Q: The target is a nuclear transport factor 2 family protein from Flavobacteriales.

Target sequence: MAPKEVVLAYAEALGKGDIPTAFSFFSPEAKWHQPGAHQFAGIKSGTDEIGKMLGGMMEAAKGTFAIKPNGNIMVNGNFVAMPVRFSGTIDDRKIDMTGIDLFEVSNGKIIGVWLFSENQEVEDTFWGK

Starting minibinder: SEEEERKRKIKRLIKRIEEFLEEVEENRDNKEKLEEIKEVAKEIMKIAKDLDLNLIYISNAAYSNDIEEIYRNAERQLEFVRAQLQ

A: Every structure and outcome here comes from comparing computer predictions, and none is measured.

Q: The first design is Arg72Glu, in binder helix 4, where arginine forms a salt bridge with target Asp18 and a hydrogen bond with Thr21. What happens?

A: Computed binding goes down against the starting baseline. The binder has no reliable placement, probably because glutamate turns attraction to Asp18 into repulsion.

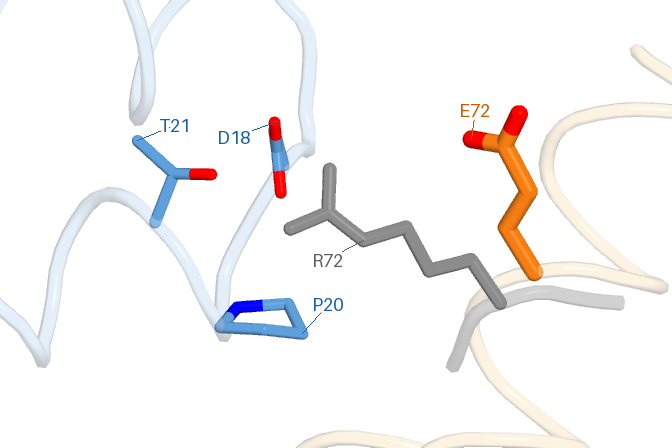
Arg72Glu, with the old side chain gray, the new one orange, and target Asp18, Pro20 and Thr21 blue. Only one of the repeated predictions is pictured each time, with dashes for its possible hydrogen bonds; the discussion ignores those that don't recur across predictions.

Q: Binder loop residue Asn54 rests against target Asp48 and Gly51. What does Asn54Val do?

A: The predicted effect is strongly negative, and the binder's position becomes uncertain. Branched, nonpolar valine may fit poorly so close to the target helix.

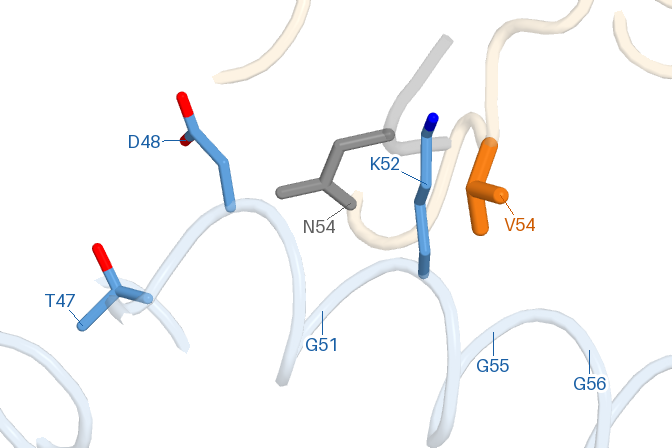
Asn54Val overlaid on the baseline pose, near target Asp48, Gly51 and Lys52.

Q: And Asn60Asp+Phe80Tyr? Asn60, in binder helix 3, touches target Gly17 and Ile19 and hydrogen-bonds to the Gly17 backbone. Phe80, in helix 4, meets target Asp48.

A: Predicted affinity is much lower, with no dependable arrangement of the complex. Aspartate cannot donate a hydrogen bond as asparagine does, which may matter, but this design cannot separate the edits.

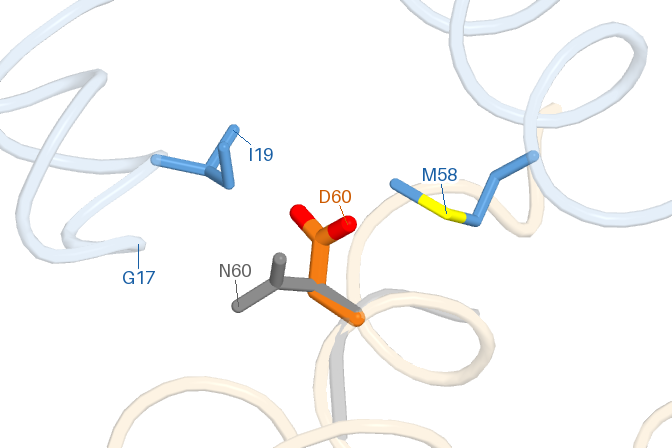
Asn60Asp overlaid on the baseline pose, beside target Gly17, Ile19 and Met58.

Q: What about Arg72Lys, at the binder arginine that reaches target Asp18 and Thr21?

A: Computed binding goes up, making this the baseline. Lysine keeps both interactions and also lies against target Asp18 and Pro20, so its slimmer tip may fit better while preserving the charge.

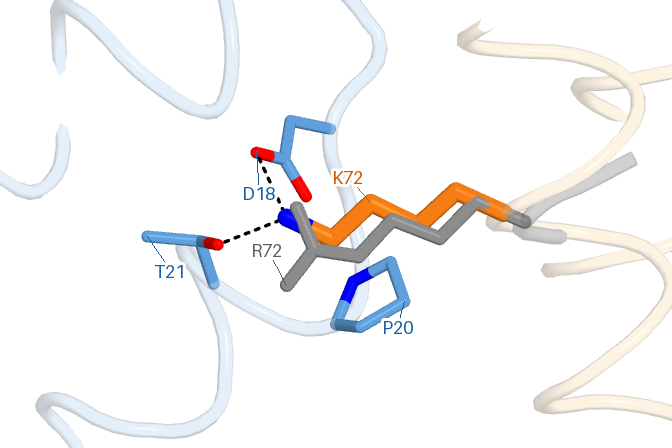
Arg72Lys beside target Asp18, Pro20 and Thr21.

Q: How does Asn54Asp fare, where the binder loop touches target Asp48 and Gly51?

A: It is predicted to be harmful. Aspartate still touches Gly51 but brings a negative charge near Asp48, the likely cost. Elsewhere, changes include a new salt bridge from binder Lys49 to target Glu59 and lost contact between binder Tyr57 and target Phe23.

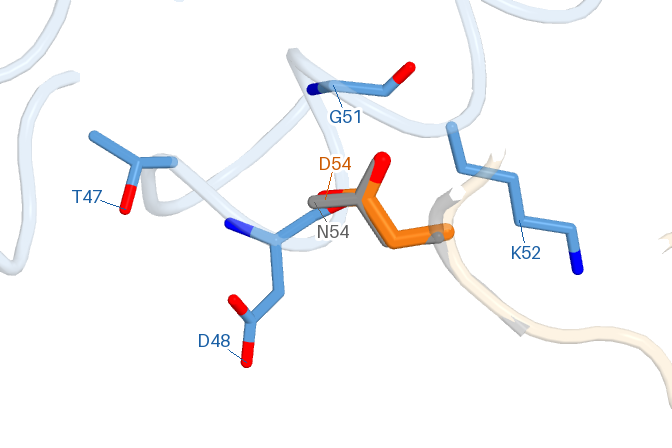
Asn54Asp near target Thr47, Asp48, Gly51 and Lys52.

Q: What does Phe80Tyr do alone, at the binder ring lying against target Asp48?

A: The predicted effect is positive, and the edit joins the baseline. Tyrosine keeps the contact and adds a hydrogen bond to Asp48, which plausibly explains the gain. That points to Asn60Asp as the problem in the earlier pair.

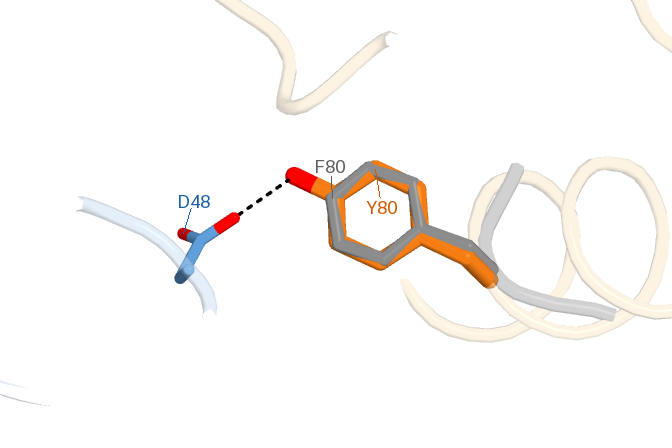
Phe80Tyr next to target Asp48.

Q: Asn54Ala shortens the binder side chain that meets target Asp48 and Gly51. What follows?

A: Computed binding drops sharply, and no clear docking emerges. With valine and aspartate also disfavored, the site seems to suit asparagine's neutral amide or the loop shape it allows.

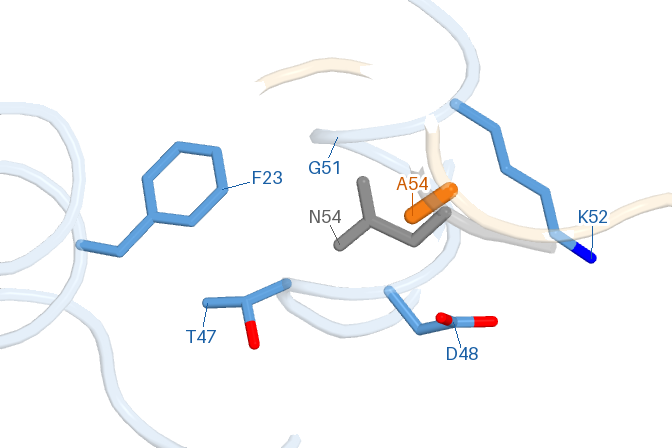
Asn54Ala near target Phe23, Asp48 and Gly51.

Q: And Lys72Glu, replacing the binder lysine that contacts target Asp18, Pro20 and Thr21?

A: Predicted affinity is far lower. The binder cannot be placed with confidence, again consistent with repulsion between glutamate and Asp18.

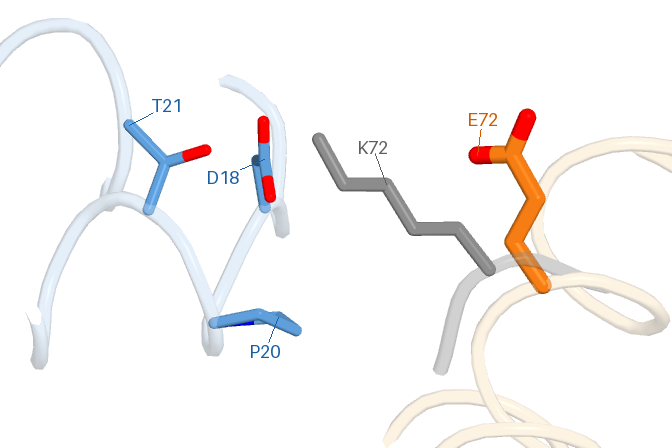
Lys72Glu beside target Asp18, Pro20 and Thr21.

Q: Binder loop residue Leu53 only grazes target Lys52. What comes of Leu53Tyr?

A: The predicted effect is negative. Tyrosine makes similarly marginal contact, so the contacts do not explain the decline.

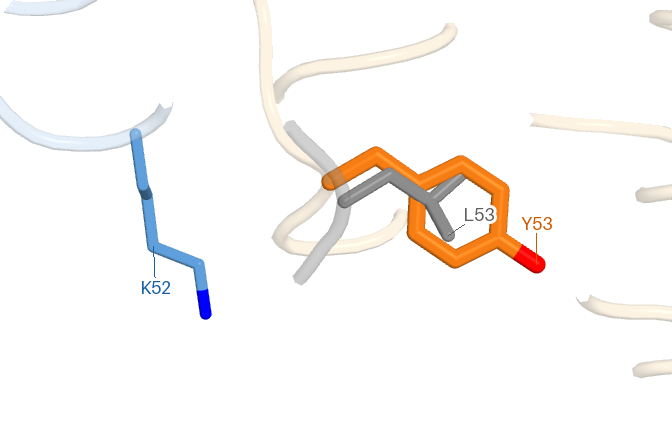
Leu53Tyr near target Lys52.

Q: Its loop neighbor Asp52 has a salt bridge and a backbone hydrogen bond with target Lys52. What about Asp52Tyr?

A: That is predicted to be very harmful, leaving the binding geometry unresolved. Either the lost charge or the added bulk could be responsible.

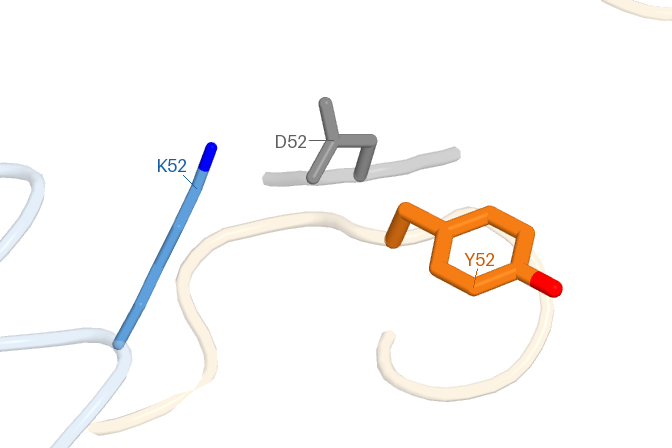
Asp52Tyr beside target Lys52.

Q: Asp52Thr puts a smaller residue in place of that same partner of target Lys52. How does it compare with the baseline?

A: Computed binding falls steeply here too, without a trustworthy pose. Since small and large neutral replacements both suffer, the missing salt bridge is the likelier cause.

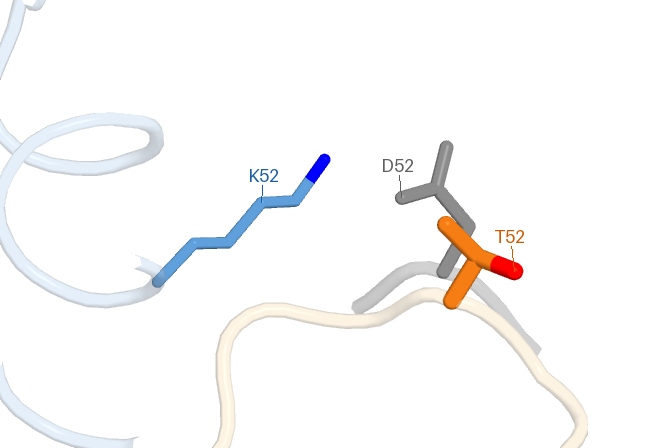
Asp52Thr beside target Lys52.

Q: Leu55Tyr+Gln84Lys changes the binder's loop and helix 4, at residues with no consistent target contact. What is the result?

A: Predicted affinity is much higher, and both edits enter the baseline. Tyr55 lies over target Gly55, Gly56 and Glu59 and hydrogen-bonds to Glu59, while Lys84 forms a salt bridge with target Asp48. Binder Lys49 also pairs with Glu59, though binder Asn60 and Tyr63 lose their packing against target Gly17 and Met58, respectively. Glycines leave a flat surface that probably suits a ring, and lysine complements an acid, but neither edit can be credited alone.

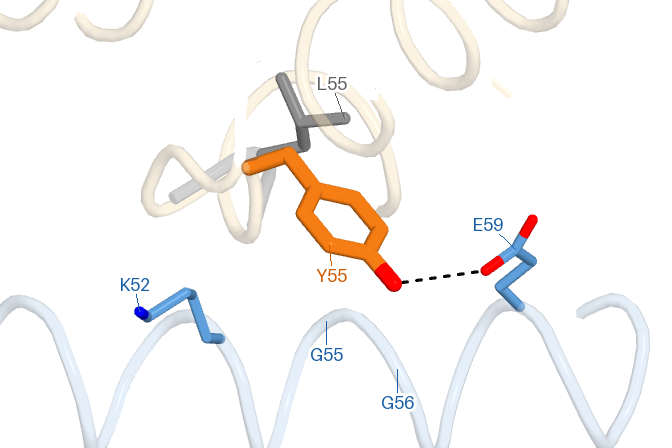
Leu55Tyr with target Lys52, Gly55, Gly56 and Glu59.

Q: In binder helix 3, Tyr57 touches target Ile19 and Pro20, and Tyr63 touches target Lys62 and Gly63. What does Tyr57Trp+Tyr63Met do?

A: It has a large negative predicted effect. Tryptophan keeps Pro20 but trades Ile19 for target Phe23, and methionine keeps the old neighbors while adding target Met58. The tyrosines may match the surface better, though the contacts give no clear reason and either edit could be responsible.

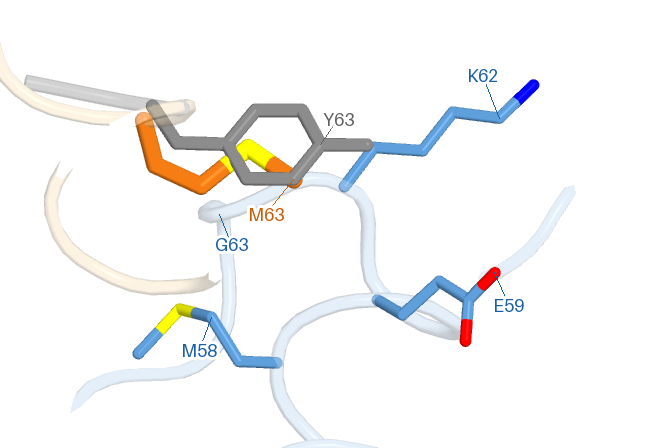
Tyr63Met with target Met58, Glu59, Lys62 and Gly63.

Q: And Tyr63His, changing only the binder ring against target Lys62 and Gly63?

A: Computed binding goes down substantially. Histidine touches the same residues, and binder Ser59 gains a hydrogen bond to the target Gly55 backbone, so lost partners are not the explanation. Perhaps a smaller, more polar ring covers this patch less well.

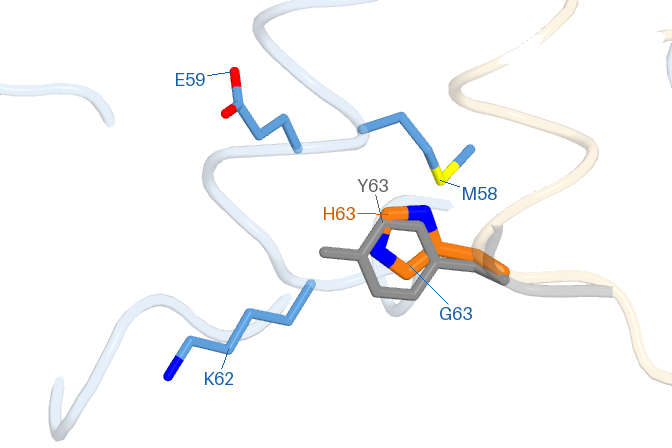
Tyr63His with target Met58, Glu59, Lys62 and Gly63.

Q: Ser59, in binder helix 3, brushes target Gly55 and Met58, while binder Lys84 pairs with target Asp48. What about Ser59Asn+Lys84Gly?

A: The pair is predicted to be highly harmful, and the complex has no settled geometry. Asparagine may crowd the target helix, while glycine removes a charge and may loosen the binder's helix. Their shares are unknown.

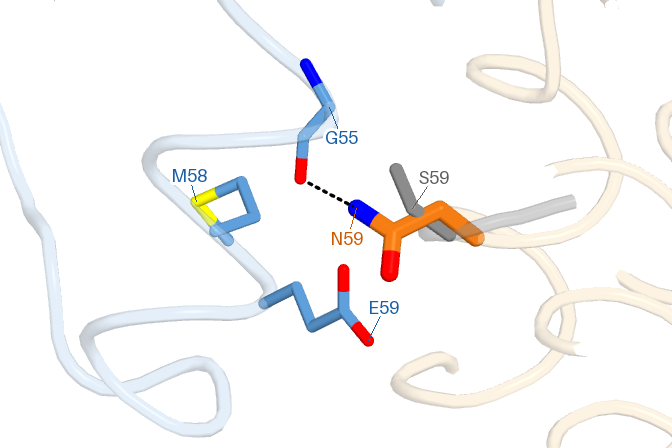
Ser59Asn near target Gly55, Met58 and Glu59.

Q: Binder Asn60 now touches only target Ile19. How does Asn60Ala fare?

A: It is predicted to be helpful and is carried into the baseline. Alanine sits against target Met58, binder Tyr63 regains contact with Met58, and binder Lys46 forms a salt bridge with target Glu59. With asparagine's hydrogen bond already gone, a small, helix-favoring residue probably suits this nonpolar spot better.

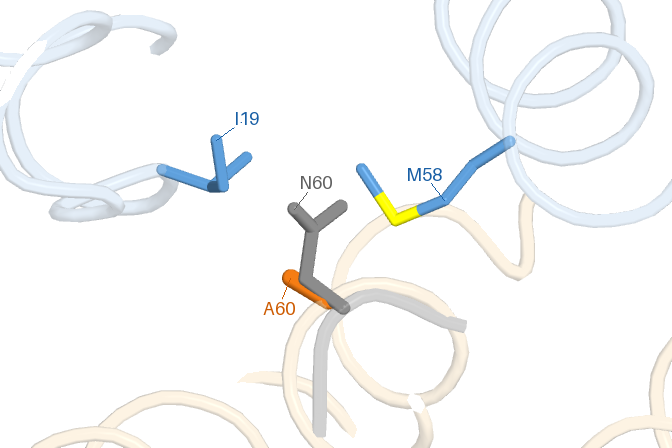
Asn60Ala with target Ile19 and Met58.

Q: What happens with Tyr63Gln, now that the binder tyrosine covers target Met58, Lys62 and Gly63?

A: Predicted affinity is far lower. Glutamine keeps Met58 and Gly63 but loses Lys62. Among other shifts, binder Lys46 loses its salt bridge, Ala60 its packing, and Tyr55 a hydrogen bond to the target Gly56 backbone. Tyrosine's broad ring may steady the surrounding interface.

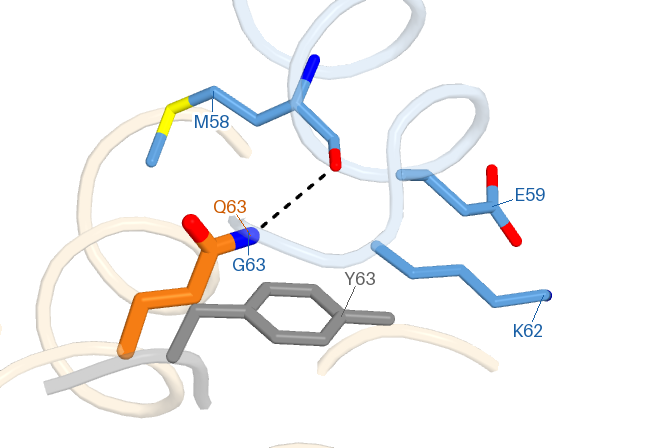
Tyr63Gln with target Met58, Glu59, Lys62 and Gly63.

Q: Which design is best overall?

A: The one carrying Leu55Tyr+Asn60Ala+Arg72Lys+Phe80Tyr+Gln84Lys. Its computed binding is far above that of the start, and its interface is confidently predicted.

Its sequence: SEEEERKRKIKRLIKRIEEFLEEVEENRDNKEKLEEIKEVAKEIMKIAKDLDLNYIYISAAAYSNDIEEIYKNAERQLEYVRAKLQ

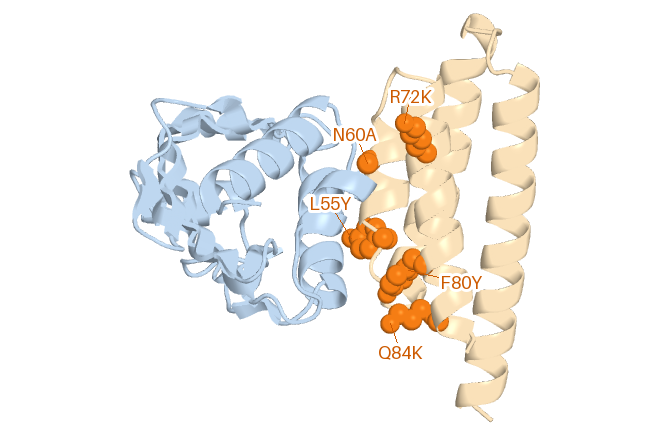
The final complex, with the target pale blue, the binder pale orange, and side chains that differ from the start as orange spheres.

Q: What does this target want from a binder?

A: The predictions favor a nonpolar center with complementary charges around it. Binder Ile56, never varied here, and Tyr57 cover the patch around target Ile19 and Phe23. Small residues at binder positions 59 and 60 sit against target Met58, alongside Tyr63. Tyrosines at binder positions 55 and 80 combine packing with hydrogen bonds to target Glu59 and Asp48, respectively.

At the edges, they favor binder Asp52 opposite target Lys52 and neutral Asn54 beside target Asp48. Binder Lys46 and Lys49 meet target Glu59, and Lys84 meets target Asp48. Lysine is also preferred at binder position 72, near target Asp18, although it has no steady contact in the final model.

On the binder, the predictions argue against acids at 54, 72 and probably 60, neutral replacements for Asp52, tyrosine at 53, valine or alanine at 54, and smaller polar residues in place of Tyr63.